Antibody variants against ribonuclease VapC

Target, ribonuclease VapC: MTSGSALFDTNILIDLFSGRREAKQALEAWPPQNAISLITWMEVMVGAKKYHQEQRTRMALSTFNIINISQDIAERSVALRQEYKLKLPDAIILATAQLHRLELITRNTKDFAGIPGVVTPYELHPE

Starting antibody Fv, numbered sequentially along each chain: VH: EVQLVQSGAEVKKPGSSVKVSCKASGYTFTKVLIHWVRQAPGQGLEWIGEIGNNDTEPNYNQKFKDRATLTVDKSTSTAYMELSSLRSEDTAVYYCAREEITKLGFTGMDIWGQGTLVTVSS VL: DIQMTQSPSSVSASVGDRVTITCKASQGIDGLLAWYQQKPGKSPKLLIYAADNLQSGVPSRFSDSGSGTDFTLTISSLQPEDFATYFCQQDFYDPYTFGGGTKVEIK

Predicted starting complex, target first:
């Protein structure tokens, strides 16, 4: 299987920046030039501010292809929210992946169940 | 190969300032943070702060915020740490250290300078 | 500030011994812990980062276990070059803080 690129959901990046090996392995499984939505950038940076990690986190996020919210993405997000009853941030992330022909990589199995092009690379277990 | 070469040892009087340089060679265009860490004789390690090689705002340990200044000169690939209002408790070896920032998360300080001994005595 | 408490402060051991060093954080740090080795007169050397990632070029006899607040560095079969002081460090919340160190000495 030759997937070109992936779009990583917020929960994967939060796991990564918490030192979870599972998230690192998920990123390594895809070709270089990984993508994130601008929504994911915003959500990760909110957490980075809370832990006083802004500089490190901003620098790490700059290594991703950050995809802005175009009008086309906005229009599809509305349709996806209506079709799948997604929260608007999730709908924007999914719309971004669909319009850019990327696989969406996420731990969110519940909200994305049955949606094509969504990959769940790992589960976290209580330890 | 990335190396960090620091300026030589310094002897300073209380109340003065010191500026330690940390010159990088073998740098790529990858994103890095330069950390500053000190070690008093026979003691443990103390983080002073960090600065990006992209001329970003430094991040300081609050203990040093009023006395430490971190800067980078991109044209010479040199980071600087200035510590003012020196006192005898500031006698330590001062290290610079690199953290390479990639999409694979945080890695820690993988390349260290040789250290600069700063002695503060009256 | 997050305090990092290492124990023991020193250990005497022979070549071939299994050595364990513990590091306890005063609060949860997820997996954001690193281990450094320092020999007299030398700069620290990174061994392990993000709790269980072995730095390139570091022998596989070094390992870490633990998460949250309690972490253990293990040297499975001590070698002559392993006599040094070892420091843990958290990079979860600034200021980044180090443990007090554990000196591994020849018995």

All structures and outcomes here are computed predictions, not laboratory measurements.

1. Q: Light-chain A50 grazes target G19, and light-chain Y93 rests against target Y51 and H52. Would A50->N + Y93->W change predicted binding from the start?
A: No, essentially not. N50 sits closer against G19 and W93 keeps both partners, so either ring seems to serve. The start remains the working design.

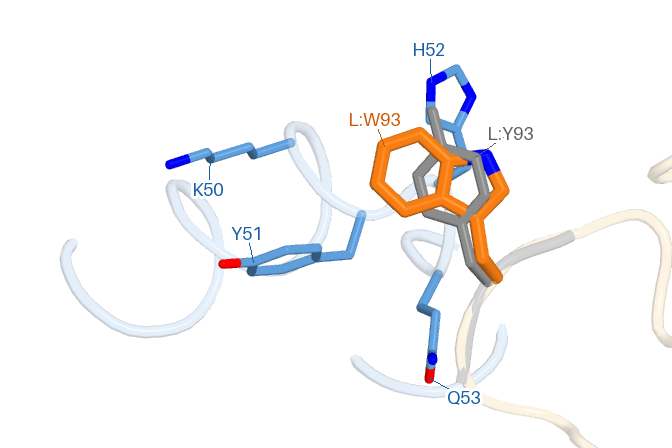
Light-chain Y93->W beside target Y51 and H52, with the old side chain gray, the new one orange and target residues blue. Here and below, any dashes link polar atoms that lie close in one sampled model; some don't hold up in repeat predictions, and the text doesn't count them.

2. Q: Light-chain G31, in CDR-L1, shares a backbone hydrogen bond with target S18. Is G31->R predicted to bind more tightly or more loosely than the working design?
A: More tightly, and it becomes the working design. Arginine keeps that bond, adds one to target G19's backbone, lies against G19 and R20, and forms a salt bridge with E127. Covering this target loop probably helps.

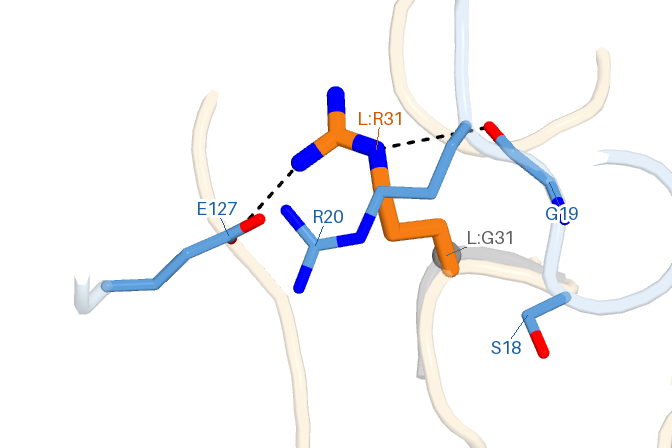
Light-chain G31->R with target S18, G19, R20 and E127.

3. Q: Heavy-chain G52 grazes target Q55 and M59, while light-chain R31 covers the target's G19 loop. Is G52->N + R31->I a predicted improvement?
A: No, it is a large step backward. N52 hydrogen-bonds to Q55, but light-chain I31 and D30 both lose their hold on target S18. That loss or crowding at heavy-chain 52 could be responsible.

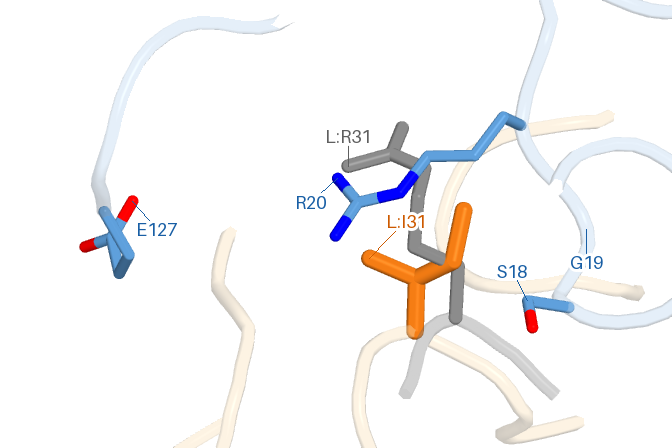
Light-chain R31->I with target S18, G19, R20 and E127.

4. Q: In CDR-L3, light-chain F92 contacts target Y51 and Q53, and light-chain Y96 hydrogen-bonds to target Q53 and R56. Is F92->K + Y96->D modelled as a stronger or weaker binder?
A: Neither; it is about equivalent. K92 preserves the old contacts, while D96 only brushes Q53. Both rings appear dispensable, though opposing effects could cancel.

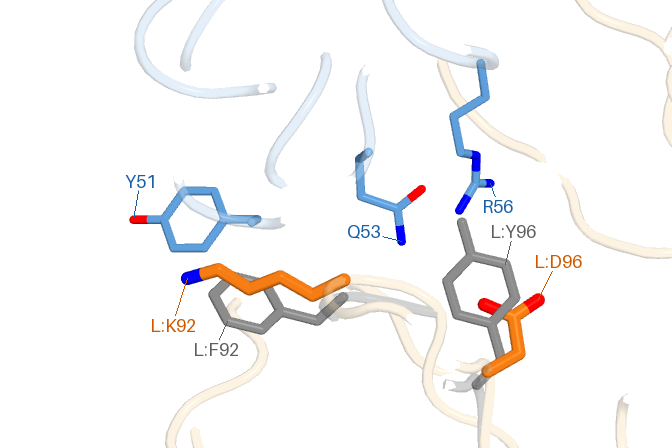
Light-chain F92->K + Y96->D with target Y51, Q53 and R56.

5. Q: Light-chain R31 reaches target S18, G19, R20 and E127, and light-chain Y93 meets target Y51 and H52. What is the likely effect of R31->K + Y93->S?
A: No real change is predicted. K31 retains only the S18 bond and G19 contact, and S93 hydrogen-bonds to Y51's backbone. The E127 salt bridge therefore seems unnecessary.

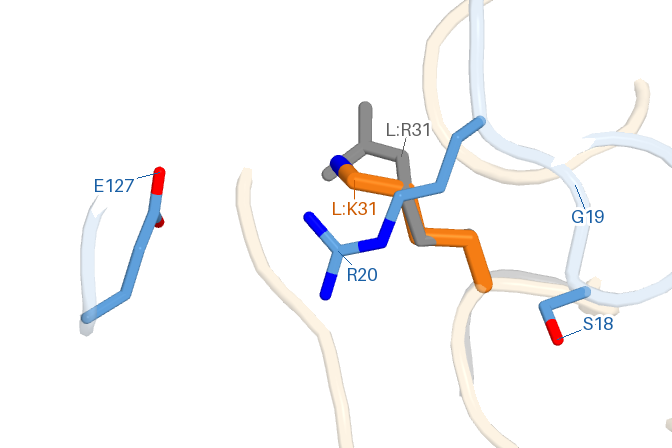
Light-chain R31->K with target S18, G19, R20 and E127.

6. Q: Light-chain L32 leans on target S18. After L32->N, does predicted binding go down?
A: No, it stays level. Asparagine keeps that contact and hydrogen-bonds to target F17's backbone, perhaps just repaying the cost of taking an amide out of water.

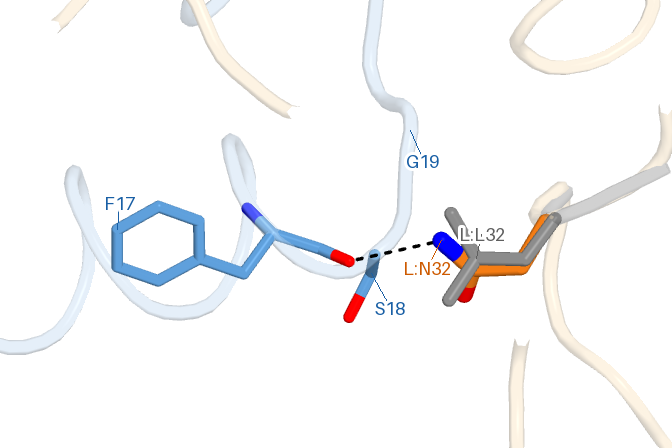
Light-chain L32->N with target F17, S18 and G19.

7. Q: Light-chain Y93 lies against target Y51 and H52. Would Y93->S alone alter predicted binding?
A: No, essentially not. Serine bonds to Y51's backbone, which may offset losing both the ring and light-chain Y96's hydrogen bond to target R56.

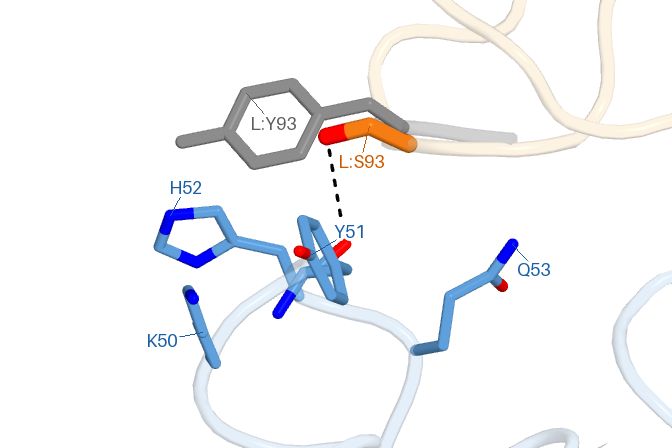
Light-chain Y93->S with target Y51 and H52.

8. Q: Heavy-chain E99, in CDR-H3, forms a salt bridge with R56 on a target helix. Is E99->W expected to bind more tightly or more loosely?
A: More loosely. Tryptophan lies against R56 but cannot balance its charge. Heavy-chain E50 picks up a salt bridge to R56, yet light-chain D91 and Y96 lose contacts, suggesting that bulk also disturbs the site.

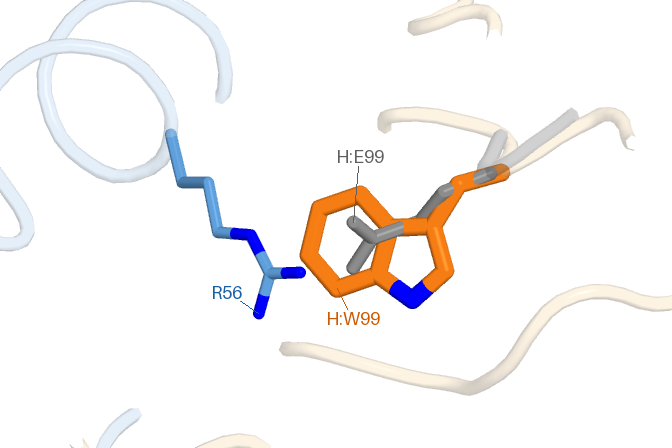
Heavy-chain E99->W with target R56.

9. Q: Heavy-chain K103, in CDR-H3, touches target N34, T63 and F64, and light-chain F92 touches target Y51 and Q53. Is K103->R + F92->H a predicted improvement?
A: Yes, and both replacements enter the working design. R103 adds a hydrogen bond to target L27's backbone and contact with target P32, while H92 keeps the old partners. Arginine's broader hydrogen-bonding group may explain the gain, but neither replacement is tested alone.

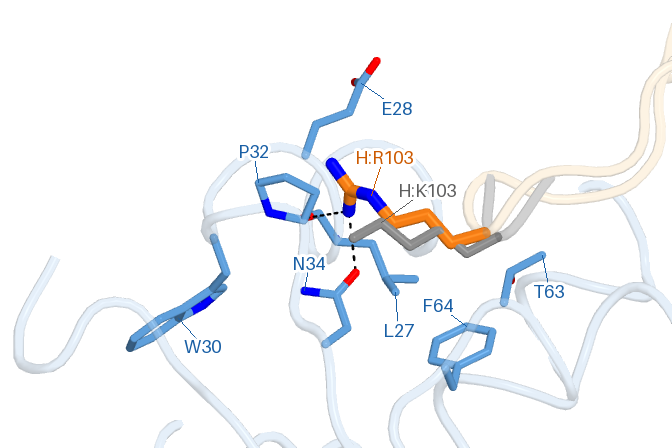
Heavy-chain K103->R with target L27, P32, N34, T63 and F64.

10. Q: Light-chain L32 touches target S18, and light-chain D94 meets target H52 and shares a backbone bond with target Y51. Is L32->N + D94->S modelled as stronger or weaker?
A: Stronger, and both enter the working design. N32 again bonds to target F17, and S94 adds a hydrogen bond to H52's backbone. Since L32->N alone is neutral in variant 6, serine probably drives the gain, though the two may cooperate.

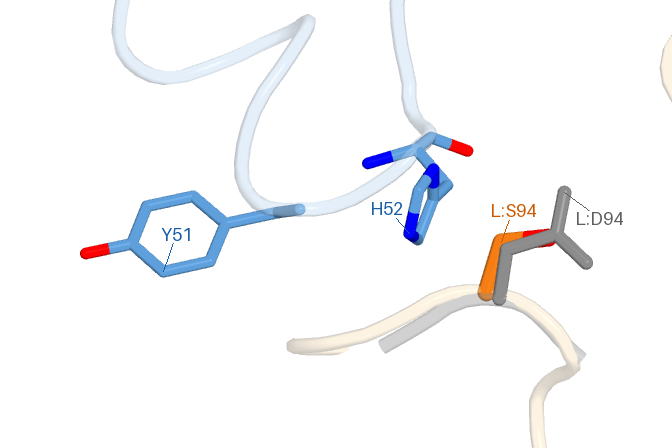
Light-chain D94->S with target Y51 and H52.

11. Q: Heavy-chain R103 contacts target L27, P32, N34, T63 and F64, and light-chain R31 contacts target S18, G19 and R20. What is the likely effect of R103->S + R31->Y?
A: No real change is predicted. Y31 preserves the loop contacts, while S103 keeps only F64 and the backbone bond to T63. The contacts do not explain why losing R103's reach costs so little.

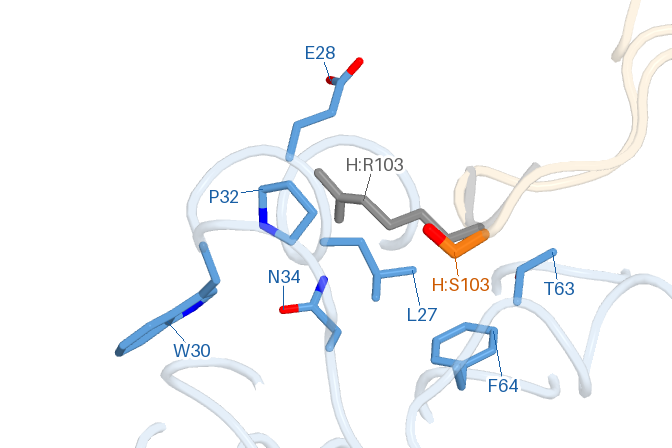
Heavy-chain R103->S with target L27, P32, N34, T63 and F64.

12. Q: Light-chain D30 hydrogen-bonds to target S18. Does predicted binding fall after D30->R?
A: No, it stays level. Arginine keeps an S18 bond and also reaches target Y51 and F17's backbone. The sign of the charge seems unimportant here.

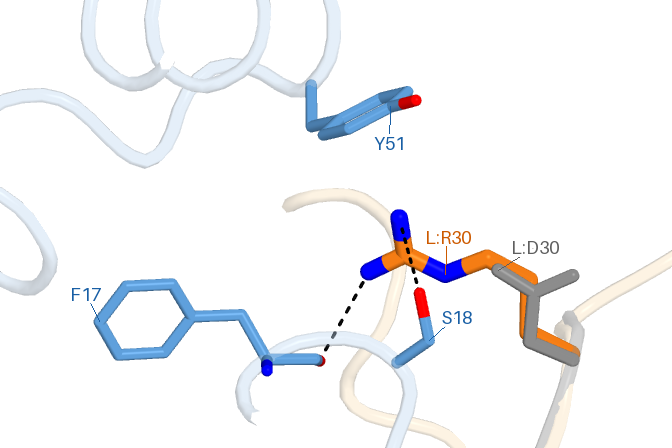
Light-chain D30->R with target F17, S18 and Y51.

13. Q: Heavy-chain E50 grazes target R56, with which light-chain D91 forms a salt bridge. Would E50->K + D91->N change predicted binding?
A: No, essentially not. N91 loses the bridge but keeps its backbone bonds to target Q53 and R56, and heavy-chain K50 bonds to Q53. Heavy-chain E99 may supply enough negative charge.

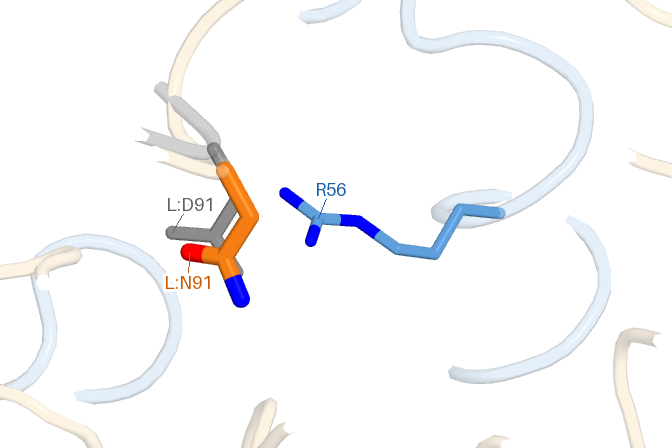
Light-chain D91->N with target R56.

14. Q: In CDR-H1, heavy-chain K31 lies along target M59, S62 and T63, and heavy-chain L33 against target R56 and M59. Is K31->E + L33->H predicted to bind more tightly or more loosely?
A: Neither; it does about as well. E31 largely leaves the helix, while H33 adds contact with target Q55, possibly compensating.

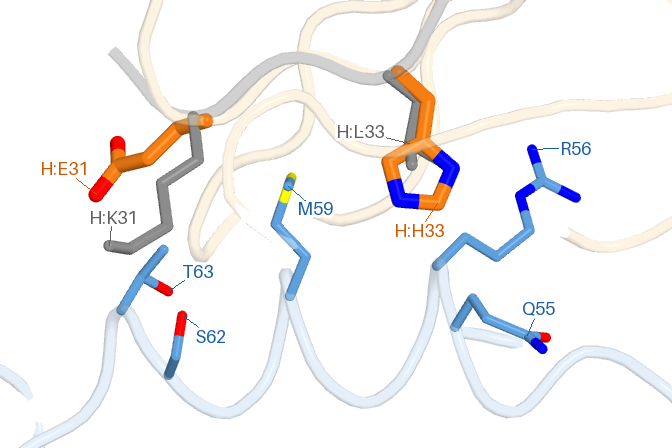
Heavy-chain K31->E + L33->H with target Q55, R56, M59, S62 and T63.

15. Q: Heavy-chain E50, in CDR-H2, only brushes target R56. Is E50->D a predicted improvement?
A: No, it is on par. The shorter acid makes no lasting target contact, and light-chain Y96 loses its bond to target Q53. Both interactions appear minor.

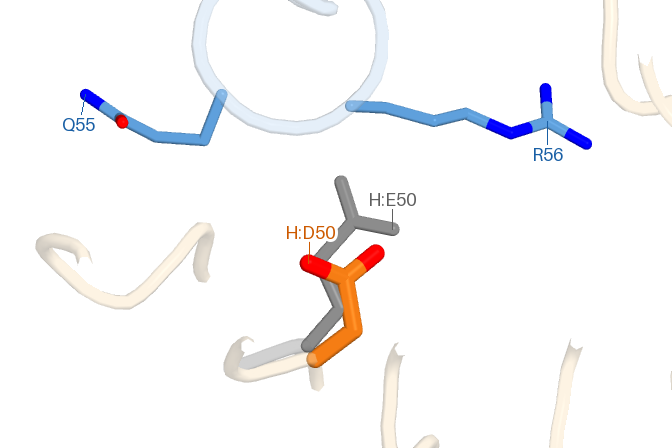
Heavy-chain E50->D with target Q55 and R56.

16. Q: Heavy-chain R103 hydrogen-bonds to target L27, N34 and T63, and light-chain D91 pairs with target R56. Is R103->I + D91->Q modelled as stronger or weaker?
A: Weaker. I103 touches only target F64, and Q91 keeps its backbone bonds without the salt bridge. Variants 11 and 13 tolerate similar side-chain losses, so the missing backbone bond to T63 is a plausible cause, although the losses may simply add up.

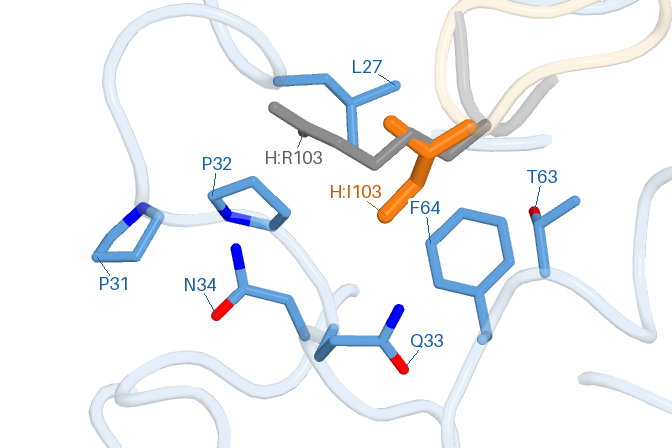
Heavy-chain R103->I with target L27, P32, N34, T63 and F64.

17. Q: Heavy-chain G52 grazes target M59, and heavy-chain G105 grazes target L16 and F17. Does predicted binding drop after G52->L + G105->N?
A: Yes, sharply. L52 settles against M59 as heavy-chain L33 loses it, and N105 only brushes target K24. Either glycine may provide space or a backbone shape that larger residues cannot.

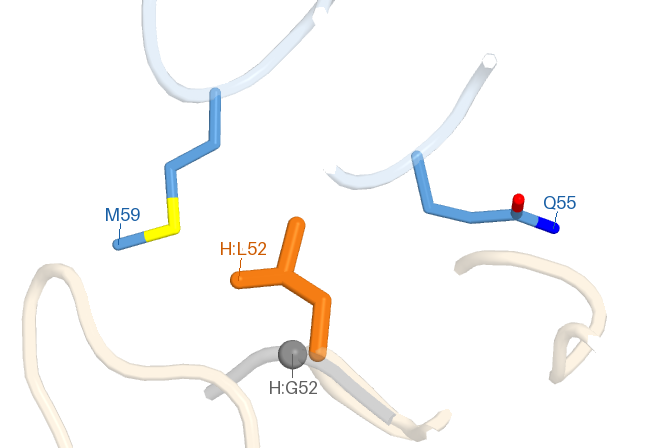
Heavy-chain G52->L with target Q55 and M59.

The best design is variant 10, predicted to bind far better than the start, with a confidently modelled interface. It carries heavy-chain K103->R and light-chain G31->R + L32->N + F92->H + D94->S.

Final sequence: VH: EVQLVQSGAEVKKPGSSVKVSCKASGYTFTKVLIHWVRQAPGQGLEWIGEIGNNDTEPNYNQKFKDRATLTVDKSTSTAYMELSSLRSEDTAVYYCAREEITRLGFTGMDIWGQGTLVTVSS VL: DIQMTQSPSSVSASVGDRVTITCKASQGIDRNLAWYQQKPGKSPKLLIYAADNLQSGVPSRFSDSGSGTDFTLTISSLQPEDFATYFCQQDHYSPYTFGGGTKVEIK

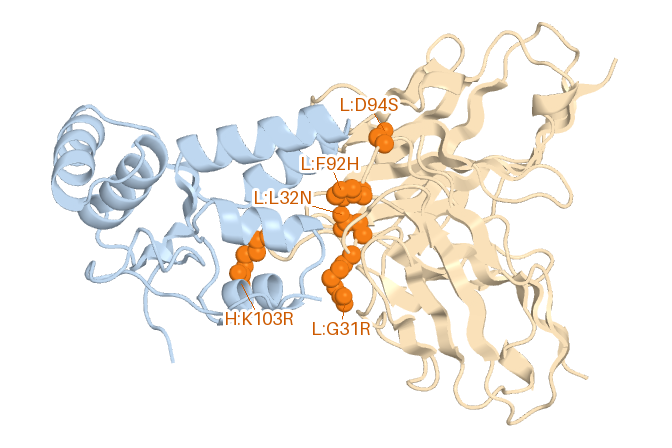
The final complex, with the target pale blue, the binder pale orange and side chains that differ from the start as orange spheres.

Along the target helix bearing R56, the predictions favor an acid at heavy-chain 99, with hydrophobic heavy-chain I101 and F106 alongside, though these two are never varied. Heavy-chain 103 does well when its backbone bonds to target T63: arginine reaches furthest, but serine is tolerated.

At light-chain 31, they favor a side chain that covers target G19 while preserving the backbone bond to S18, as arginine, lysine and tyrosine do. CDR-L3 holds target Y51 to Q53 largely through backbone bonds and accepts varied side chains, with small, polar serine apparently preferred at light-chain 94.

The predictions argue against tryptophan at heavy-chain 99. On the less certain evidence of paired replacements, they also discourage isoleucine at light-chain 31 or heavy-chain 103, and larger residues in place of heavy-chain G52 and G105.